How does a small protein hold on to a surface that combines exposed strand backbone, greasy side chains and scattered acidic groups? It has to cover the nonpolar patches while giving partners to the polar atoms it shuts away from water. That is the problem posed by this target, a peptidase C14 caspase domain-containing protein from Nostocales.

Target sequence: MAKNWAIAIGINQYNNLQSLNYAKFDAEAMRDWFQNEAQFDQVFLFTEDSEAIPARPPIPTQPTFGNLWRFLRVNFEEKLLEPVDNLWFFFAGHGQRAAGKDYLMLSDSDPGDLEHTAIPANIIPIFKINVSRHFDLF

Starting minibinder, 63 residues: MTALEVYERIAKSSPDPPDYLFAIAFLDLETGRTASLKVYKRDIDDAVAEYRRENPDSLLLQQ

The binder's first strand pairs with the target's backbone from Leu87 to Gly93. Its first helix lies against target Asp26, Met30 and Trp33, and its second strand reaches target Ala121 and Ile124. All structures here are computer models, and all effects on binding are predicted from them, not measured. Each trial makes a mutation in the template, the best design up to that point.

## Trial 1: D28L

Does D28L, in the first strand, leave the binder holding the target better or worse than the template?

Result: Far worse, by prediction. Binder Asp28 only grazes target Asp85 and Asn86, yet the leucine variant cannot be placed reliably on the target. Such slight contacts do not explain the loss; the aspartate may instead support the binder's own turn at the strand's end.

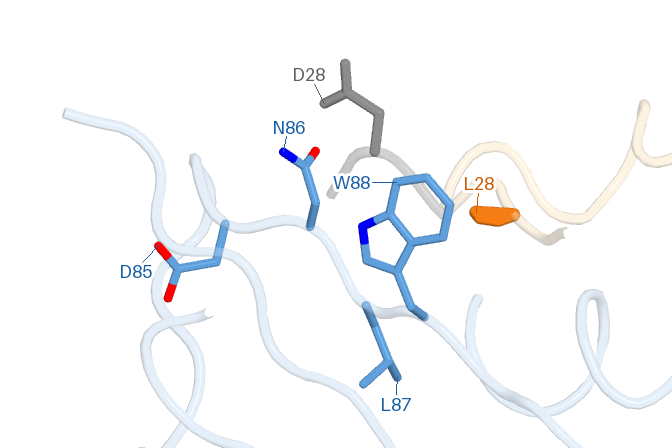
D28L overlaid on the template's pose, with the old side chain gray, the new one orange, and target Asp85, Asn86, Leu87 and Trp88 blue. Only one of the repeated predictions is pictured each time, with dashes for its possible hydrogen bonds; the text goes by what most predictions agree on, which may be fewer bonds.

## Trial 2: F22W

How does F22W, in the first strand, compare with the template?

Result: It probably matches it in predicted binding. Like binder Phe22, tryptophan rests on target Asp26, Phe90 and Ala92, and it adds a hydrogen bond to Asp26. Binder Asp16, however, loses its bonds to the backbone of target Asn21 and Tyr22, which may cancel the gain. The template keeps Phe22.

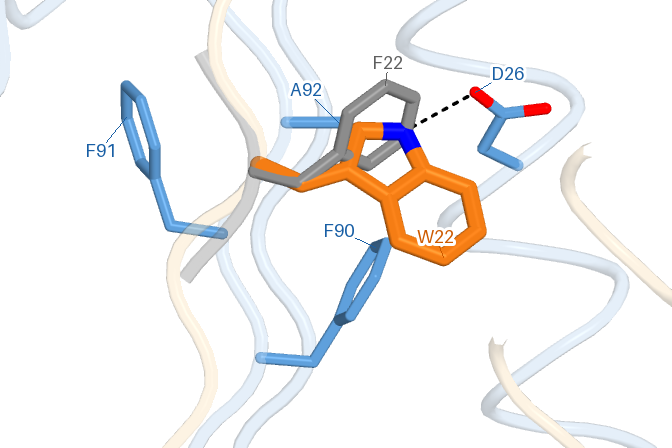
F22W beside target Asp26, Phe90, Phe91 and Ala92.

## Trial 3: L59P

If L59P is made in the loop near the binder's C-terminus, does binding suffer?

Result: No, predicted binding improves greatly, and L59P enters the template. Leucine and proline both merely brush target Trp88, so the contacts offer no explanation. Proline restricts the backbone and may steady this loop, where binder Leu60 leans on the same tryptophan.

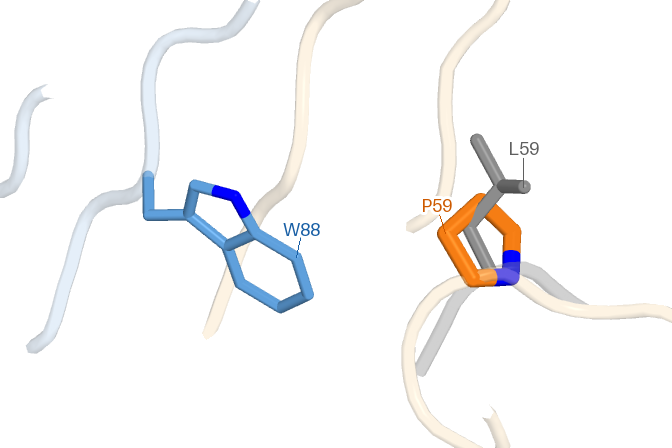
L59P near target Trp88.

## Trial 4: I10P

Does I10P, in the first helix, raise binding?

Result: It doesn't; it lowers predicted binding sharply. Binder Ile10 fits against target Asp26, Ala29 and Met30, whereas proline reaches only Asp26. Proline also lacks the backbone NH that a helix uses, so lost packing and helix strain may both contribute.

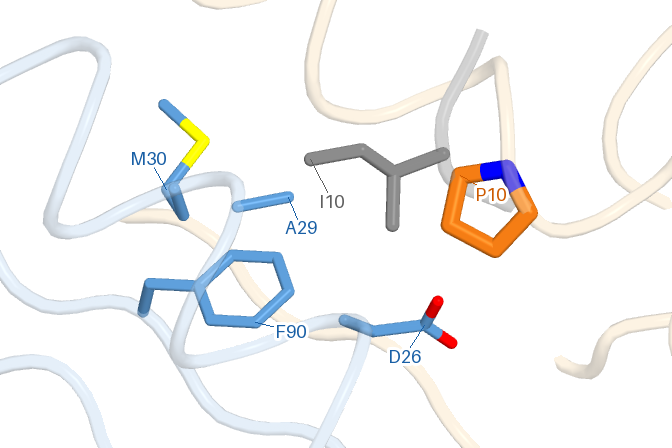
I10P with target Asp26, Ala29, Met30 and Phe90.

## Trial 5: K38S

Is K38S, in the second strand, an upgrade or a downgrade for binding?

Result: A predicted upgrade, and K38S joins L59P in the template. Binder Lys38 touches target Ala121 and forms a salt bridge with Asp102. Serine gives up the bridge but hydrogen-bonds to the Ala121 backbone. A short side chain may gain more from its bond than a flexible lysine does, since it has less motion to surrender.

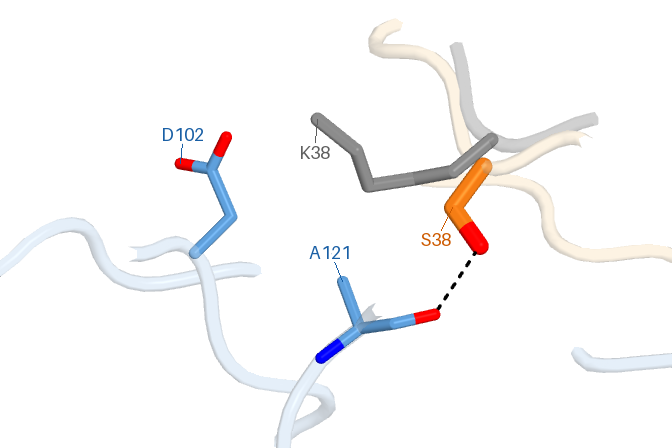
K38S beside target Asp102 and Ala121.

## Trial 6: Y7E

With Y7E in the first helix, is binding predicted to drop?

Result: Yes, it is predicted to drop. Binder Tyr7 lies against target Phe90, and so does the glutamate, but a charged group is probably a poorer neighbour for that ring. The adjoining binder loop also shifts its bonds: Asp19 gains target His94 and Gly95, while Asp16 loses target Ala23.

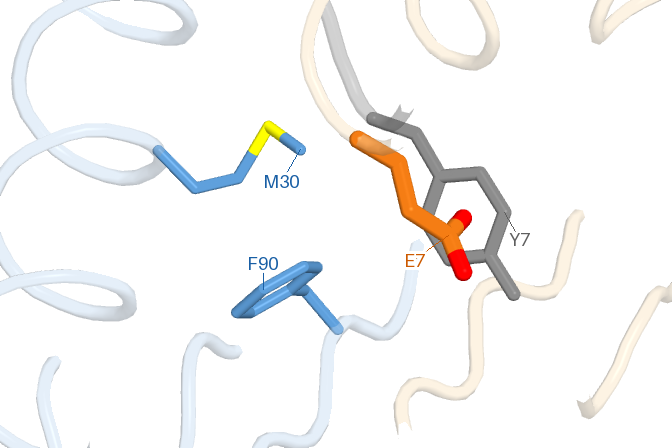
Y7E with target Met30 and Phe90.

## Trial 7: T31F

With T31F, in the loop after the first strand, does the binder grip the target more or less firmly than the template does?

Result: Much less firmly, as modelled. Binder Thr31 makes only glancing contact with target Phe135, and the variant yields no trustworthy bound arrangement. The contacts leave the cause open, though a bulky ring may not suit this turn.

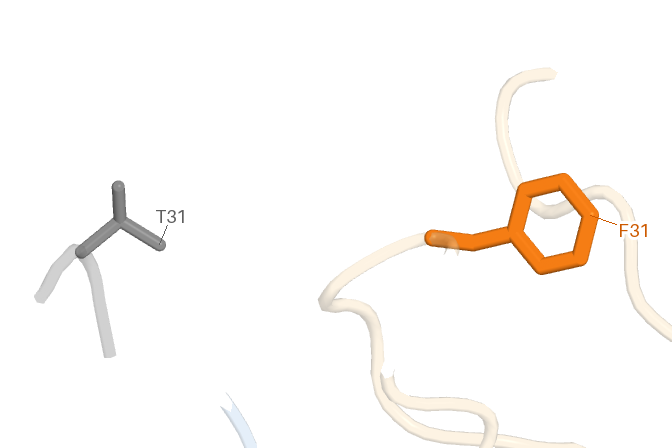
T31F overlaid on the template's pose, with no target residue close enough to draw.

## Trial 8: V39A

How does V39A, in the second strand, affect the binder?

Result: It probably underperforms the template, by a wide computed margin. Binder Val39 has no persistent contact with the target, yet with alanine the complex becomes uncertain. Valine favors strands and offers more bulk for packing, so the damage may lie within the binder's fold.

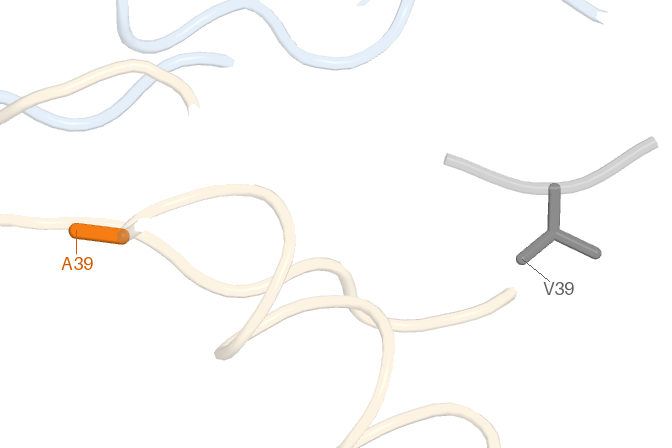
V39A superimposed on the template's pose, with no target residue within drawing range.

## Trial 9: A25M

If A25M is made in the middle of the first strand, does binding suffer?

Result: No, it is expected to hold steady. Methionine keeps the backbone hydrogen bond between binder Ala25 and target Phe89, and adds packing against target Leu87, Phe89, Ile123, Ile124 and Phe127. This greasy patch has room, but filling it brings no clear benefit, so Ala25 stays.

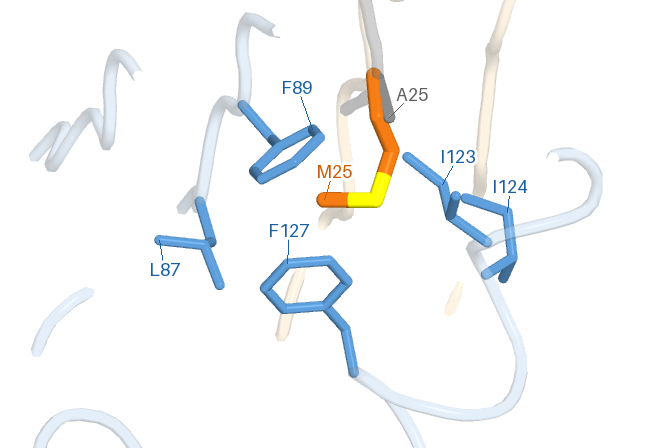
A25M among target Leu87, Phe89, Ile123, Ile124 and Phe127.

## Trial 10: A3M

Does A3M, early in the first helix, raise binding?

Result: It doesn't; predicted binding is flat. Binder Ala3 sits against target Trp33 and Trp88, and methionine extends that reach to Met30 and Phe34. The cost of ordering a flexible side chain may offset the extra coverage. Ala3 stays.

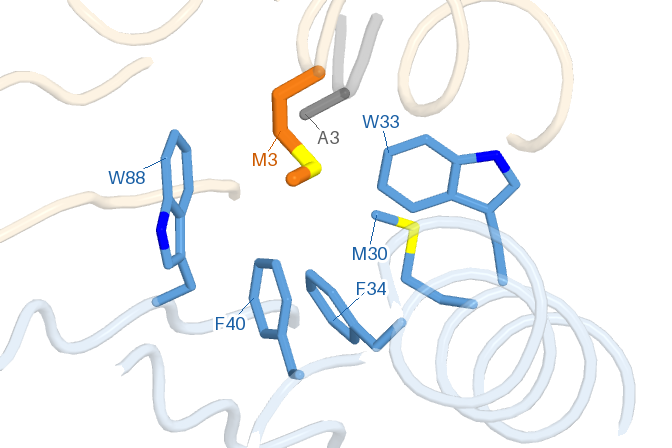
A3M among target Met30, Trp33, Phe34, Phe40 and Trp88.

## Trial 11: F22A

Is the F22A variant an upgrade or a downgrade?

Result: Neither; it is a predicted sideways move, and Phe22 stays. Alanine gives up the ring's contacts with target Asp26, Phe90 and Ala92 and scarcely reaches Phe91. The ring thus appears dispensable, perhaps because the neighbouring backbone bonds hold the strand in place.

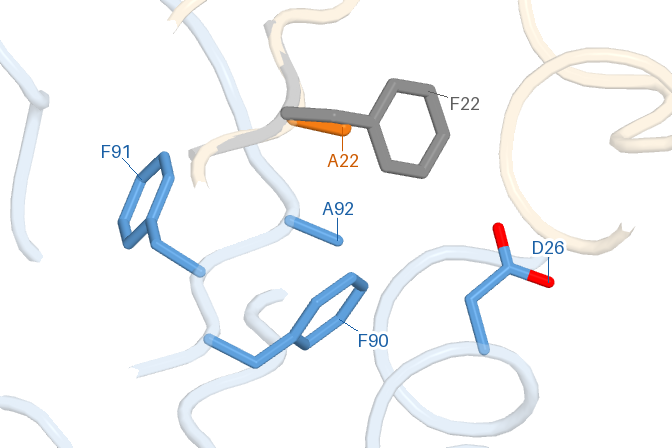
F22A with target Asp26, Phe90, Phe91 and Ala92.

## Trial 12: F26Y

With F26Y in the first strand, is binding predicted to drop?

Result: No, it is predicted to stay level. Either binder ring lies against target Asn86 and Trp88, and tyrosine adds a hydrogen bond to Asn86. Elsewhere, binder Asp19 gains hydrogen bonds as Asp16 loses some. The exchanges seem to balance, and Phe26 stays.

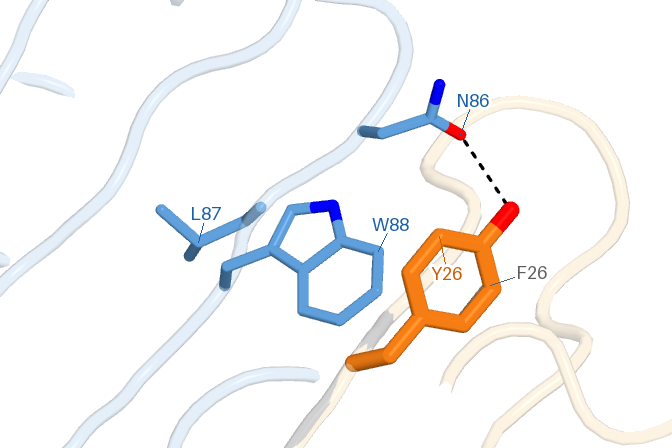
F26Y beside target Asn86, Leu87 and Trp88.

## Trial 13: A35M

Does A35M, in the second strand, leave the binder with a stronger or weaker hold on the target?

Result: Weaker, by prediction. Binder Ala35 skims target Ile124, while the longer methionine finds no lasting contact. Binder Leu29 also trades target Val84 for Leu81, hinting that the added bulk disturbs the nearby loop, although the cause is unclear.

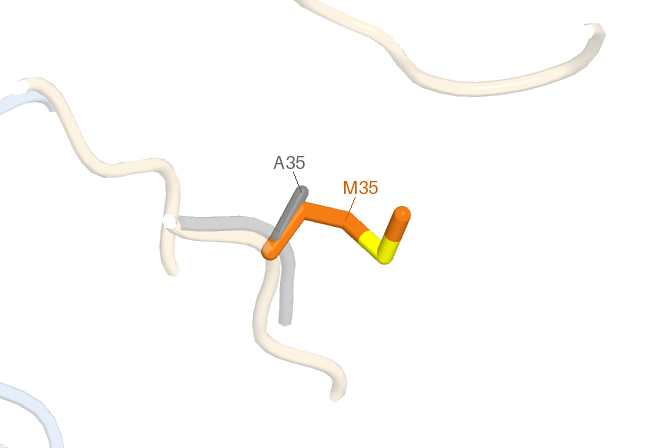
A35M, with no target residue near enough to show.

## Trial 14: T34L

How does T34L, also in the second strand, compare with the template?

Result: The two probably match in computed binding. Binder Thr34 rests on target Ile124, as does leucine. The greasier side chain finds no additional partner, suggesting that threonine already covers this spot adequately. Thr34 stays.

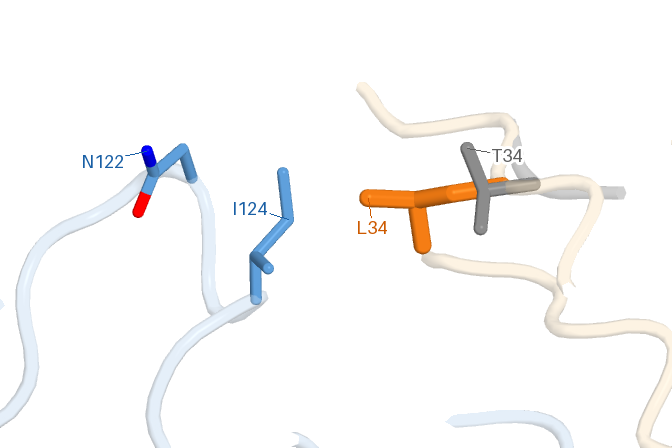
T34L near target Asn122 and Ile124.

## Trial 15: D28F

If D28F is made, does binding suffer?

Result: Yes, predicted binding suffers severely. Binder Asp28 sits at the fringe of target Asp85 and Asn86, and phenylalanine, like leucine, leaves no dependable model of the complex. Since both replacements are hydrophobic, the binder may need a small polar residue here for its own shape.

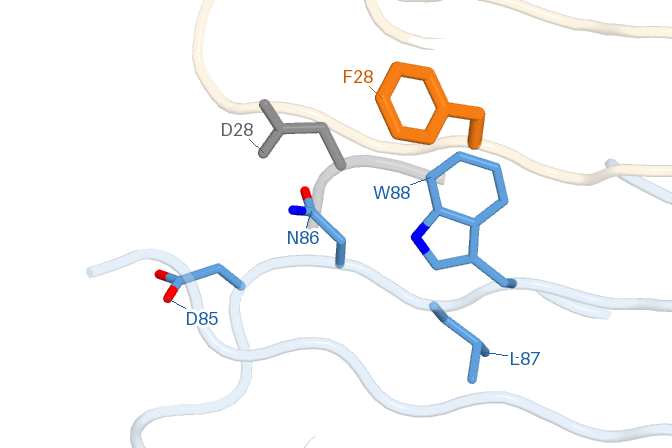
D28F overlaid on the template's pose, beside target Asp85, Asn86, Leu87 and Trp88.

## Trial 16: M1L

Does M1L, at the binder's N-terminus, raise binding?

Result: It doesn't; modelled binding is about unchanged. Methionine and leucine each just reach target Trp33, so swapping nonpolar side chains at this chain end probably matters little. Met1 stays.

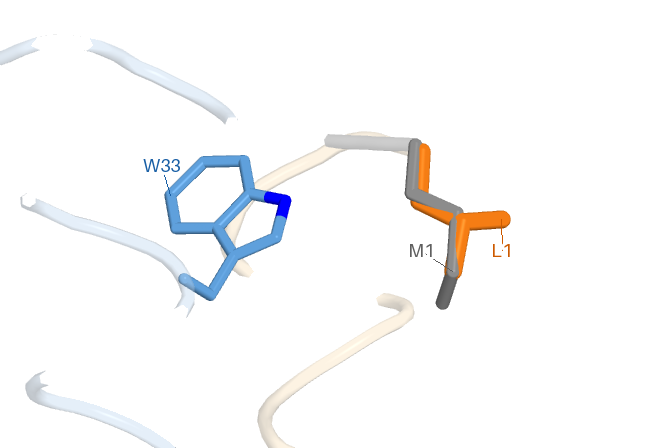
M1L near target Trp33.

## Trial 17: I10K

Is the I10K variant an upgrade or a downgrade?

Result: A large predicted downgrade. Lysine keeps binder Ile10's contact with target Ala29 but loses Asp26 and Met30, and binder Ser14 no longer hydrogen-bonds to Asp26. No salt bridge to that aspartate forms in return. Together with I10P, this suggests that the site needs nonpolar packing from a regular helix, despite the nearby acid.

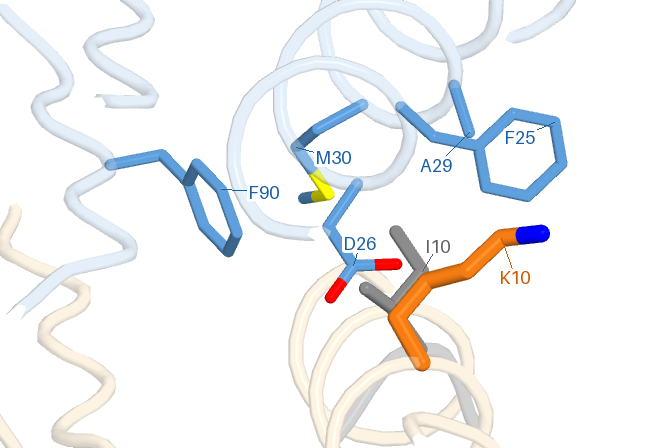
I10K with target Phe25, Asp26, Ala29, Met30 and Phe90.

## Trial 18: F22S

With F22S introduced, is binding predicted to drop?

Result: Yes, it is predicted to fall. Serine loses the ring's packing and only brushes target Phe91 and Ala92, while binder Ser38 loses its bond to target Ala121. Because alanine is tolerated, size alone is an unlikely cause. More plausibly, a hydroxyl is costly to bury near target Phe90.

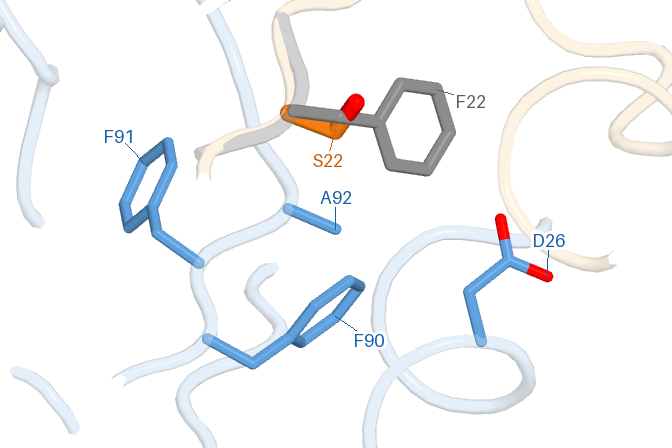
F22S with target Asp26, Phe90, Phe91 and Ala92.

## Trial 19: L27P

With L27P in the first strand, does the binder engage the target better or worse than the template does?

Result: Far worse, as computed. Binder Leu27 pairs with the backbone of target Leu87 and presses against Phe127. Proline loses both interactions and meets target Asn86 and Trp88 instead. With no backbone NH to donate, it probably disrupts the strand pairing.

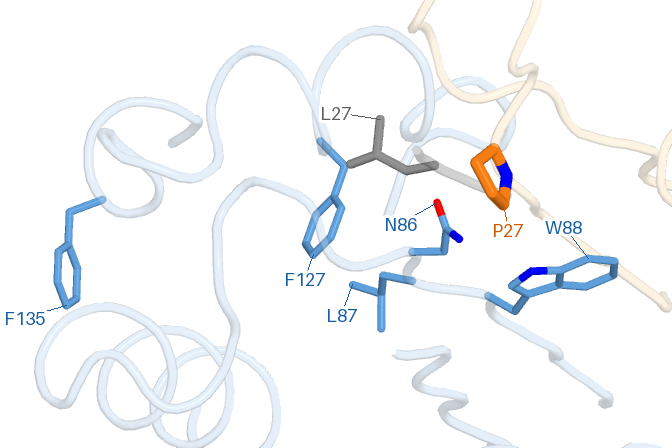
L27P among target Asn86, Leu87, Trp88, Phe127 and Phe135.

## Which design comes out best?

The best design carries K38S/L59P and is predicted to bind far better than the start.

Final sequence: MTALEVYERIAKSSPDPPDYLFAIAFLDLETGRTASLSVYKRDIDDAVAEYRRENPDSPLLQQ

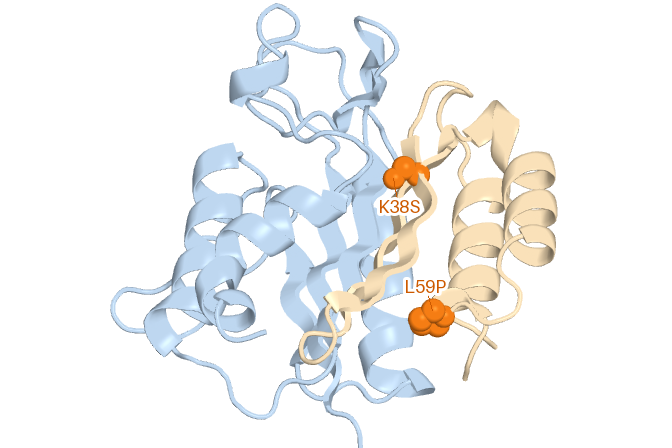
The final complex, with the target pale blue, the binder pale orange and the K38S/L59P side chains as orange spheres.

## What does this target want from a binder?

The predictions favor an unbroken strand pairing, in which binder Leu21, Ala23, Ala25, Leu27 and Leu29 bond to the backbone of target Gly93, Phe91, Phe89, Leu87 and Asp85. Alongside it, they favor a helix with nonpolar Ile10 against target Ala29 and Met30, and aromatic Tyr7 against target Phe90. Binder position 22 accepts alanine, phenylalanine or tryptophan, but fares worse with serine.

Polar contacts complete the modelled interface. Binder Ser14 and Tyr20 bond to target Asp26, and binder Asp16 to the target backbone from Asn21 to Ala23, though none of these is tested by mutation. At binder position 38, a serine that bonds to target Ala121 is preferred to lysine.

The predictions also favor binder Pro59, Asp28, Thr31 and Val39, which have little or no target contact and may maintain the fold. They argue against proline at positions 10 and 27, charge at 7 and 10, and large hydrophobic residues at 28, 31 and 35. Extra bulk at 3, 25 or 34 is tolerated, but added contact alone does not ensure better predicted binding.